User: Which surface of the penicillinase repressor from Halobacteria does this 74-residue minibinder cover?

Target: MTMRDQIWNAALEQLVAKGKFKAAEVMDELDLSERQRQTVRRTLRQLEEQGWLSRESKQSGIWRLGKKGRMLLNVSEDTIDESRE

Starting binder: SKKEKKKFEKLIKTLKKLLKKLKKKPHYNKDELEDIKMFLRLAERIAEKNPDVDPEILEEIKKYIKKIEKILEQ

Backbone model:
């Protein structure tokens, strides 16, 4: 499992549970060191460029599910946070 | 609920269409396969959180993830 796969899985855990995350929460879940921080940030930006993640703003550092993921959930009509009855 | 089951069935139907398209190509685009894997992981997490999801649907999602991972490792 690649570092990108691990980061996506950790992000999904946060997105499904809370609808949003910060990079530090992904690092904590994966038990990553500060030396890997730039790798995580680069990976999150790549996922944003590909449409899997989006940011509320660059300054806040808050990540959410991107348009590509939301469009796939539109087959089910709602976001993960609204999947309840 | 019935609504959630139908939503997941539509998701599986979409996944099956994508896999049929990929099987028709003799040469897989690795970027496309990575995107499909990203999508399947999202679907897996949603299915795991919804207790009304048919367990066969969750197993089918996991099966396709394994198939894609094997292709990517060739």
């Amino acid at each position: 499992m690649t570092m990108r796969d691990q980061i996506w899985n950790a992000a999904l855990e946060q997105l499904v549970a809370k609808g949003k995350f910060k990079a530090a929460e992904v690092m904590d879940e994966l038990d990553l060191s500060e030396r890997q921080r730039q790798t995580v940030r680069r990976t999150l930006r790549q996922l944003e460029e590909q449409g899997w993640l989006s940011r509320e703003s660059k300054q806040s550092g808050i990540w959410r599910l991107g348009k590509k993921g939301r469009m796939l959930l539109n087959v089910s009509e709602d976001t993960i946070d609204e999947s309840r009855e | 609920s019935k609504k959630e089951k139908k939503k997941f069935e539509k998701l599986i139907k979409t996944l099956k269409k994508l896999l049929k398209k990929l099987k028709k190509k003799p040469h897989y685009n690795k970027d496309e396969l990575e995107d499909i894997k990203m999508f399947l992981r999202l679907a897996e997490r949603i299915a795991e959180k919804n207790p009304d999801v048919d367990p066969e649907i969750l197993e089918e999602i996991k099966k396709y993830i394994k198939k894609i991972e094997k292709i990517l490792e060739q």

Model: A mostly helical face, where target W8, L12, V16, W52, L72 and L73 form a hydrophobic patch bordered by charged R4, D5, E13 and K68. The binder lays its second helix across it. All structures and binding outcomes here are computed, not measured. Each candidate carries swaps in the binder and is compared with the parent, the best design so far.

User: What would you expect from E34P+D35W+R41L?

Model: E34 pairs with target R4 near D5, D35 meets target W52 and K68, and R41 rests on target W8. Expect much weaker binding, so the parent stays. No reliable pose emerges. Proline may disturb the helix, and salt bridges are probably lost, but the effects can't be separated.

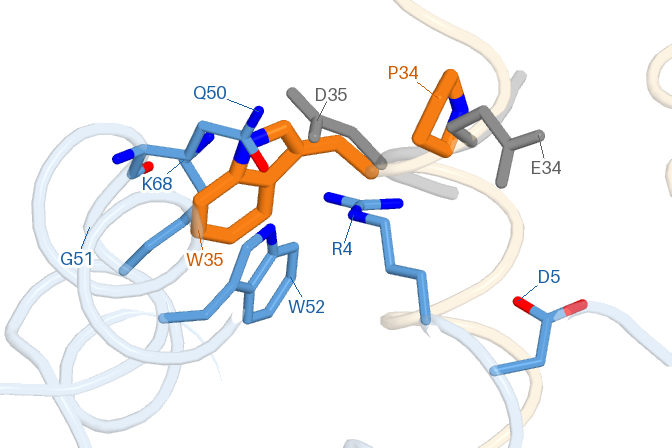
D35W and E34P, overlaid on the parent's pose near target R4, W52 and K68, with old side chains gray, new ones orange and target residues blue. Here and below, any dashes link polar atoms that lie close in one sampled model; the text counts only contacts that most of the models share.

User: I'm thinking about K37P+L42I. Worth it?

Model: K37 pairs with target D5, and L42 nestles against target L12, L65 and G69. Probably not; binding is predicted to fall sharply. The candidate has no dependable placement. Proline within the contact helix is a plausible cause, though branched isoleucine could also fit poorly.

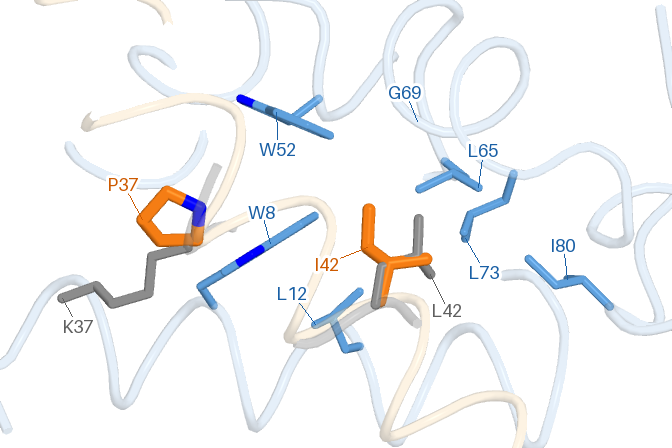
L42I and K37P, with target W8, L12, L65 and G69.

User: Would K10R+N29S+R45T tighten or loosen the grip?

Model: K10 and loop residue N29 have no lasting contacts, while R45 touches target L12 and pairs with E13. Tighten it, by prediction, and this becomes the parent. T45 fits against target L12, E13 and V16, R10 grazes target V75, and S29 stays free. The binder shifts: L42 trades target G69 for L73, I46 reaches target V16, and K49 pairs with target E13. A smaller residue at 45 may allow this reseating, but no swap is isolated.

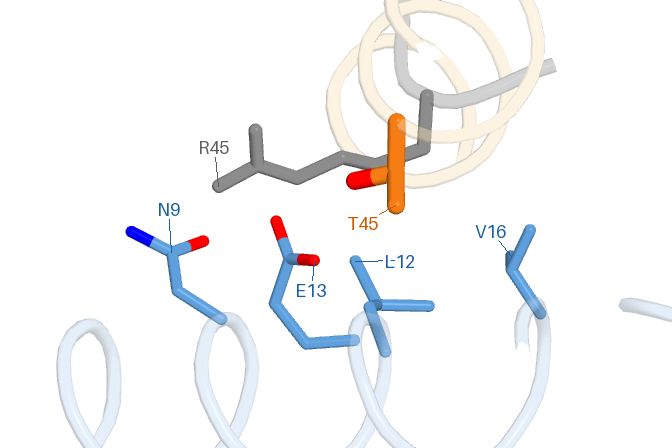
R45T beside target L12, E13 and V16.

User: What should I expect from K13R+K37L?

Model: K13, in the first helix, has no stable partner; K37 bridges to target D5. Expect weaker binding, likely. Neither new residue holds the target, so the lost salt bridge is the probable cost.

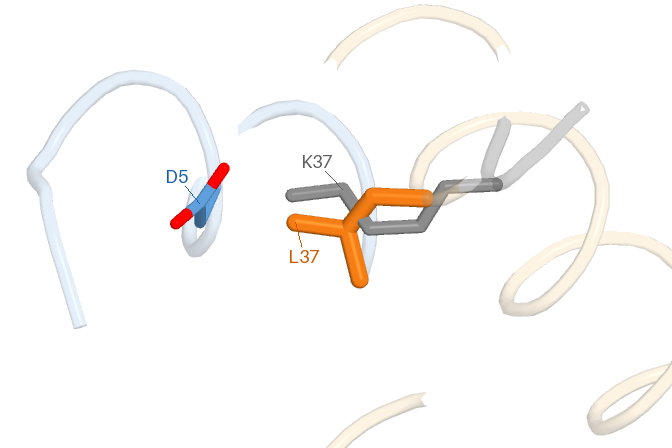
K37L beside target D5.

User: Is E48R worth making?

Model: E48, on the second helix, sits near target E13, acid against acid. Probably, yes. A gain in binding is predicted, and the swap is kept. R48 forms a salt bridge with target E13. The benefit could come from that attraction or simply from ending the repulsion.

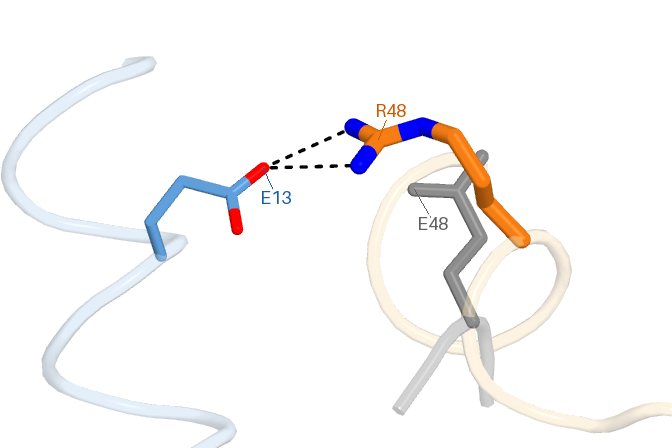
E48R beside target E13.

User: Does M38F+F39V+T45R tighten or loosen the hold?

Model: M38 lies against target W8 and W52, with a backbone hydrogen bond to W8. F39 covers target L72, and T45 meets target L12, E13 and V16. It loosens greatly in the prediction, leaving no trustworthy pose. Rigid phenylalanine may fit the tryptophans less well than flexible methionine, valine may leave a gap, and arginine may undo the reseating.

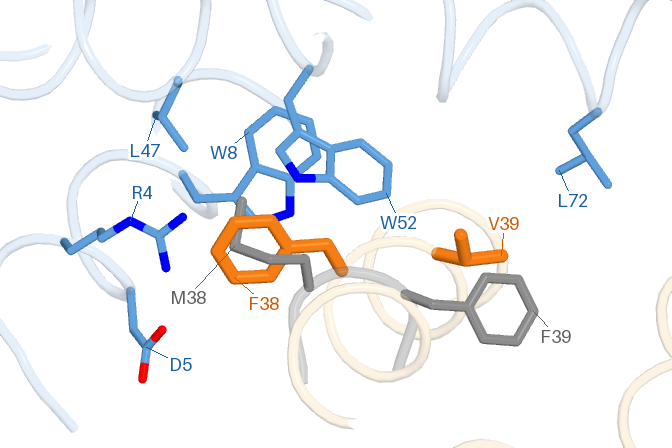
M38F and F39V, with target W8, W52 and L72.

User: What would you expect if R41F+N50E were applied?

Model: R41 touches target W8, while N50 sits in a loop without a partner. Expect stronger binding, probably; both swaps carry forward. F41 spreads over target M1, D5, W8 and N9, and E50 stays unengaged. Broader packing by the aromatic ring is the likely reason, although the swaps come together.

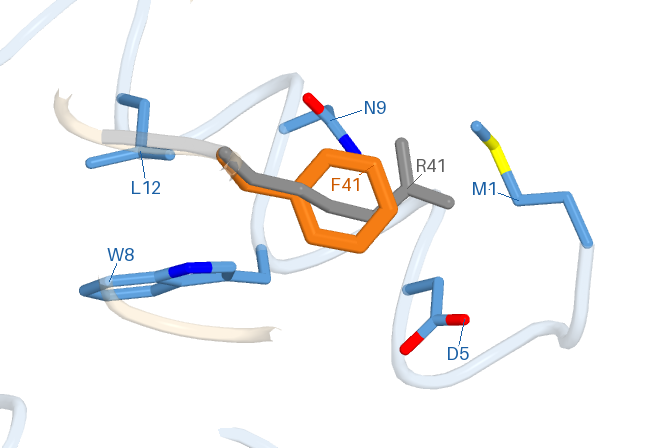
R41F among target M1, D5, W8 and N9.

User: How about K7S+R48T? Worth it?

Model: K7 has no firm contact in this parent, and R48 pairs with target E13. Not for binding; little change is expected, so the parent stays. The pose moves, S7 brushes target L73, and T48 loses the bridge. Avoiding an acid at 48 may matter more than the pairing, unless the other changes compensate.

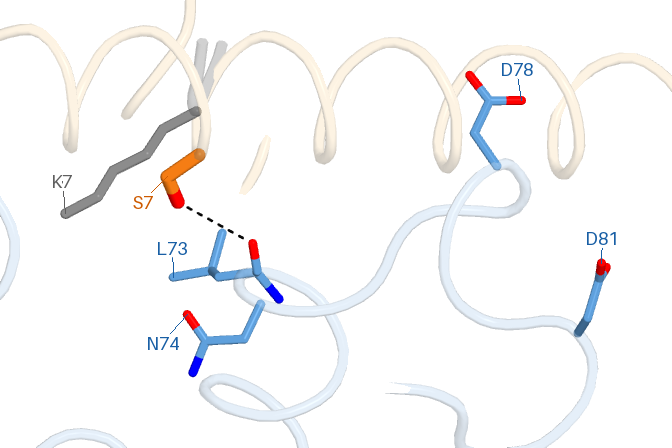
K7S near target L73 and N74.

User: Tighter or looser with K3E+K37E?

Model: K3 has no regular partner, and K37 pairs with target D5. Far looser, the prediction says. Neither glutamate engages, and the binder shifts, parting T45 from target E13 and I46 from target V16. Binder E69 also leaves the like-charged target D5, without rescuing the candidate. Reversing the charge that complements D5 probably hurts, though K3E may contribute.

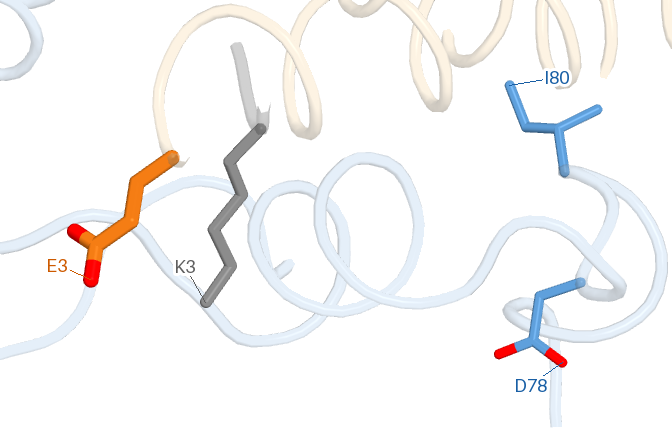
K3E with target D78 and I80.

User: What would K13R do alone?

Model: K13 makes no sustained contact. Expect roughly unchanged binding, and the swap isn't kept. R13 finds no partner either, which points to K37L as the trouble in the earlier K13R+K37L candidate.

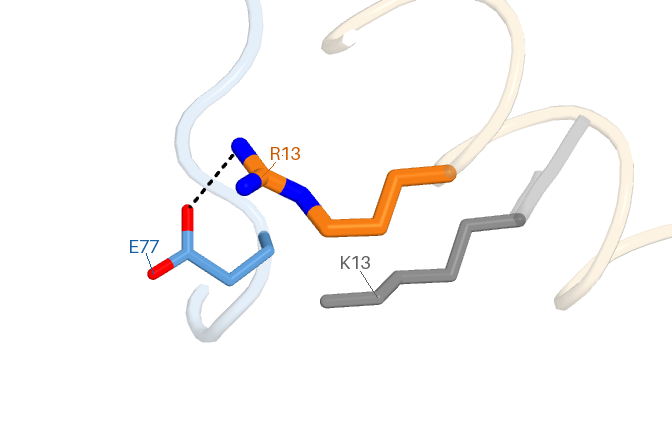
K13R with target E77.

User: Is L11E+I46L worth a try?

Model: L11, on the first helix, skims target L73, and I46 rests on target V16. Probably not; binding is predicted to fall. E11 presses on target L73 and L46 still meets V16, but D35 loses a hydrogen bond to target W52 and K49 its bridge to target E13. A charge against leucine may be costly, or the reshaped residue at 46 may unsettle its neighbours.

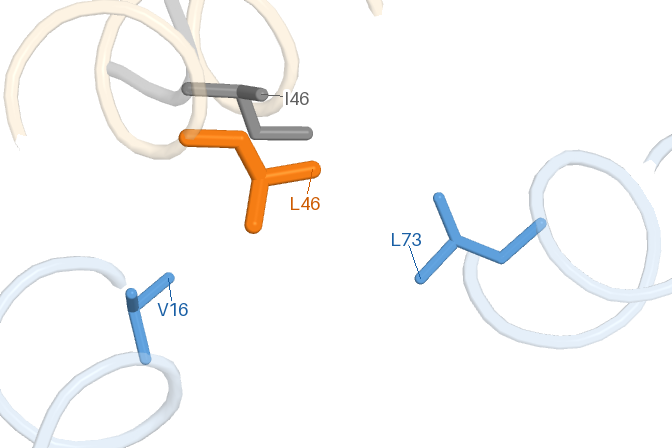
I46L with target V16 and L73.

User: Would K7L+F41R+K49M tighten or loosen things?

Model: K7 is unengaged, F41 covers target M1, D5, W8 and N9, and K49 bridges to target E13 while touching V16. Loosen them, as modelled. L7 reaches target L73, and M49 lies against target E13 and V16 without a charge pair. R41 retains only target W8, so losing the ring's packing is a reasonable suspect.

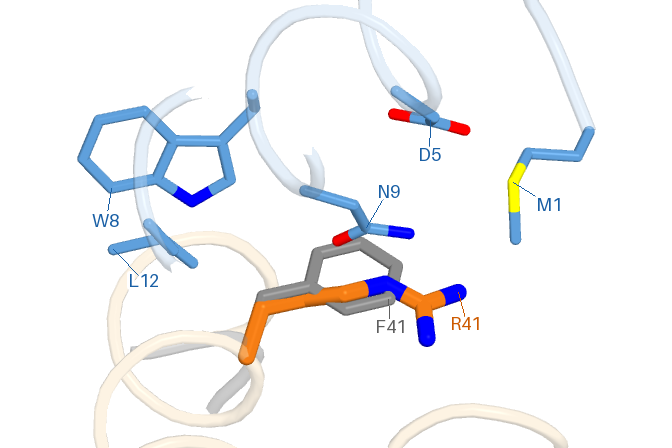
F41R among target M1, D5, W8 and N9.

User: What do you expect from D35Y?

Model: D35 sits against target W52 and K68, hydrogen bonding to the first and forming a salt bridge with the second. Expect much weaker binding. There is no credible pose to inspect, but tyrosine removes the charge and adds bulk where a small acid seems to suit.

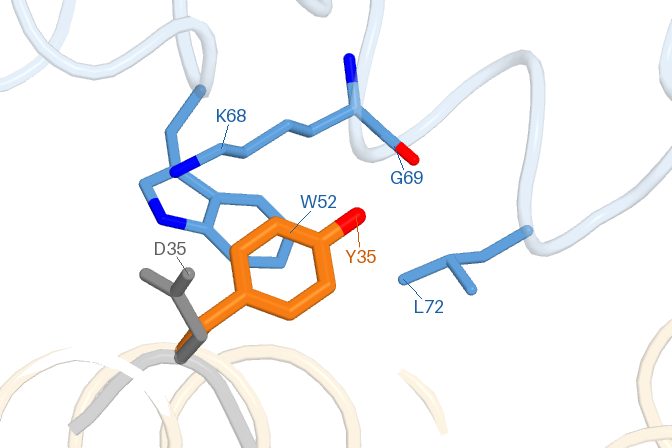
D35Y, overlaid on the parent's pose near target W52, K68 and L72.

User: And D35I+F39M, worth it?

Model: D35 has those same partners, and F39 leans on target L72. Probably not; a large drop in binding is predicted. I35 keeps target W52 but loses the hydrogen bond and salt bridge. M39 touches target W52 and L72, L42 gains target L72, and I46 leaves target V16. The added hydrophobic contact apparently can't replace the aspartate, though F39M may share the blame.

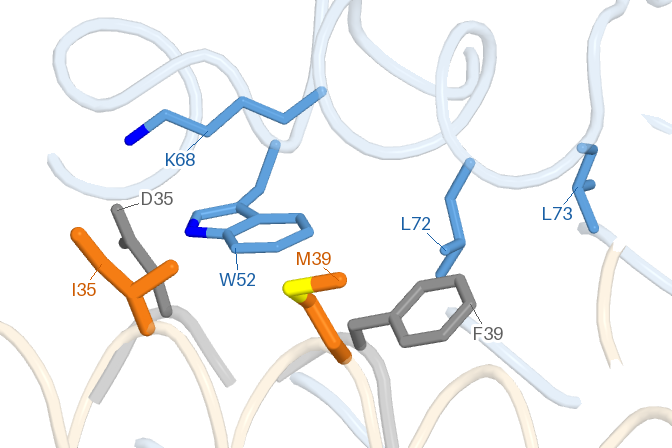
D35I and F39M, with target W52, K68 and L72.

User: Would K49M alone tighten or loosen the grip?

Model: K49 pairs with target E13 and lies along V16. Neither, by prediction, and the parent stays. M49 touches both without the bridge, while T45 slips off target E13. A long side chain may be enough here, with binder R48 still available to balance the acid.

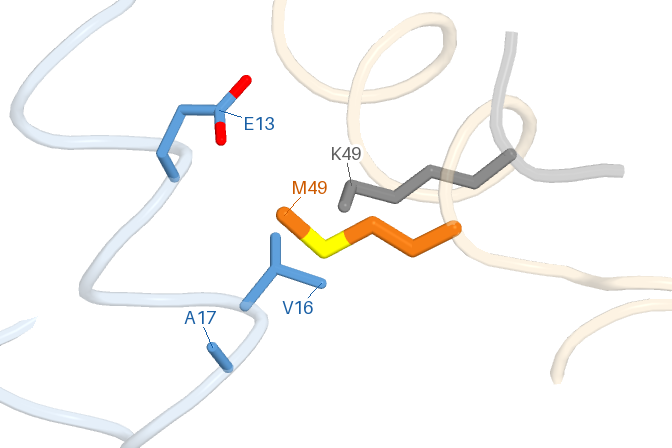
K49M beside target E13 and V16.

User: What would you expect with K13R+E34D?

Model: K13 is free, and in this parent E34 sits near the like-charged target D5. Expect stronger binding, probably; this is the new parent. D34 bridges to target R4 and R13 stays free, although D35 loses its hydrogen bond to target W52. Since K13R alone changes little, E34D likely supplies the gain, its shorter chain placing the charge more favorably.

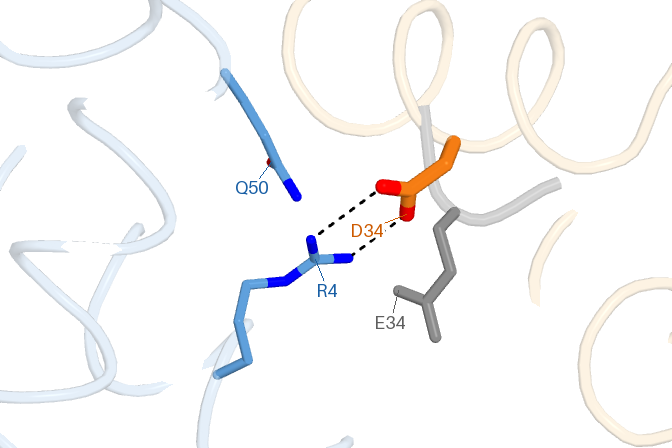
E34D with target R4 and Q50.

User: I'm considering K17R+K30A. Worth it?

Model: Neither K17 in the first helix nor K30 in the second holds the target. Probably not; binding is predicted to fall. The replacements don't engage either. Elsewhere, D35 settles against target K68, I46 leaves target V16, and E69 moves away from target D5. These contacts don't clearly explain the decline.

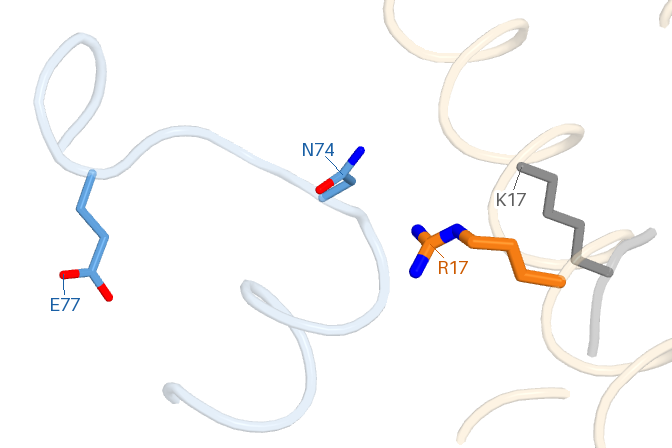
K17R with target N74 and E77.

User: Does K49M+K62F make the grip tighter or looser?

Model: K49 meets target E13 and V16, while K62, in the third helix, has no partner. Looser, the prediction says. M49 keeps both neighbours without the salt bridge, and F62 stays unengaged. T14 gains a hydrogen bond to the target L72 backbone, and D35 regains its bond to target W52 and packing against K68. I46 leaves target V16, and E69 leaves target D5. K49M is neutral on the previous parent, so K62F may be responsible, but the mechanism is unclear.

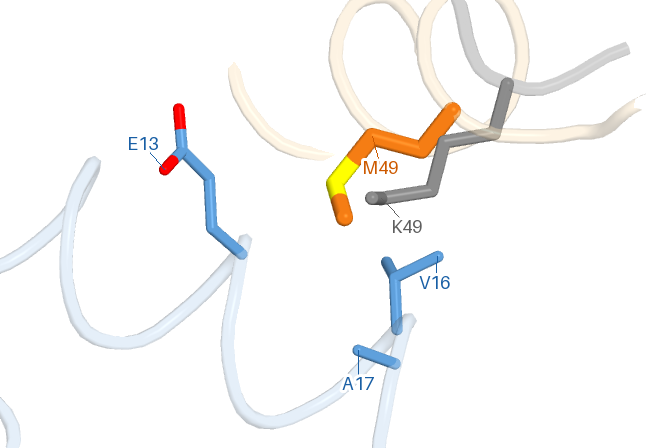
K49M with target E13, V16 and A17.

User: Which design comes out best overall?

Model: The one carrying K10R+K13R+N29S+E34D+R41F+R45T+E48R+N50E. It is predicted to bind far better than the start, with a confidently modelled interface.

Final binder: SKKEKKKFERLIRTLKKLLKKLKKKPHYSKDELDDIKMFLFLAETIARKEPDVDPEILEEIKKYIKKIEKILEQ

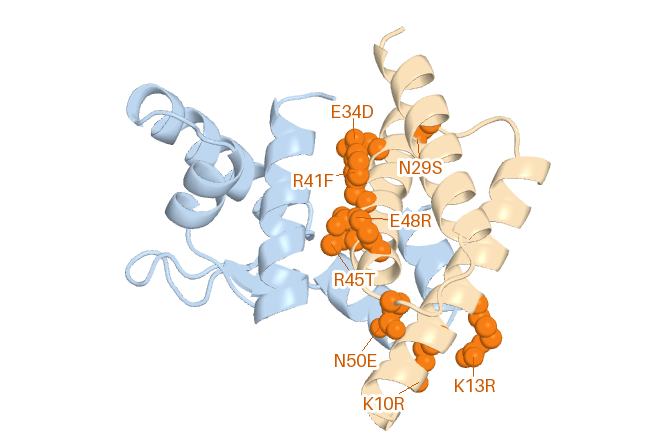
The final complex, with the target pale blue, the binder pale orange and side chains that differ from the start as orange spheres.

User: So what does this target want from a binder?

Model: The predictions favor a helix with a hydrophobic centre: M38 against target W8 and W52, F39 on target L72, L42 on target L12 and L73, and I46 on target V16 and L73. An aromatic ring at 41 over target W8 and a compact threonine at 45 appear to suit, though all these positions change only alongside others. From the first helix, R10 hydrogen bonds to the target N74 backbone and L11 meets target L73.

Around that centre, they favor complementary charges: a short acid at 34 for target R4, aspartate at 35 for target K68, lysine at 37 for target D5, and arginine, or perhaps just a non-acidic residue, at 48 near target E13. Position 49 seems to tolerate lysine or methionine. They argue against hydrophobic replacements for D35, giving up the positive charge at 37, prolines in the contact helix and, more tentatively, a charge at 11 or 41.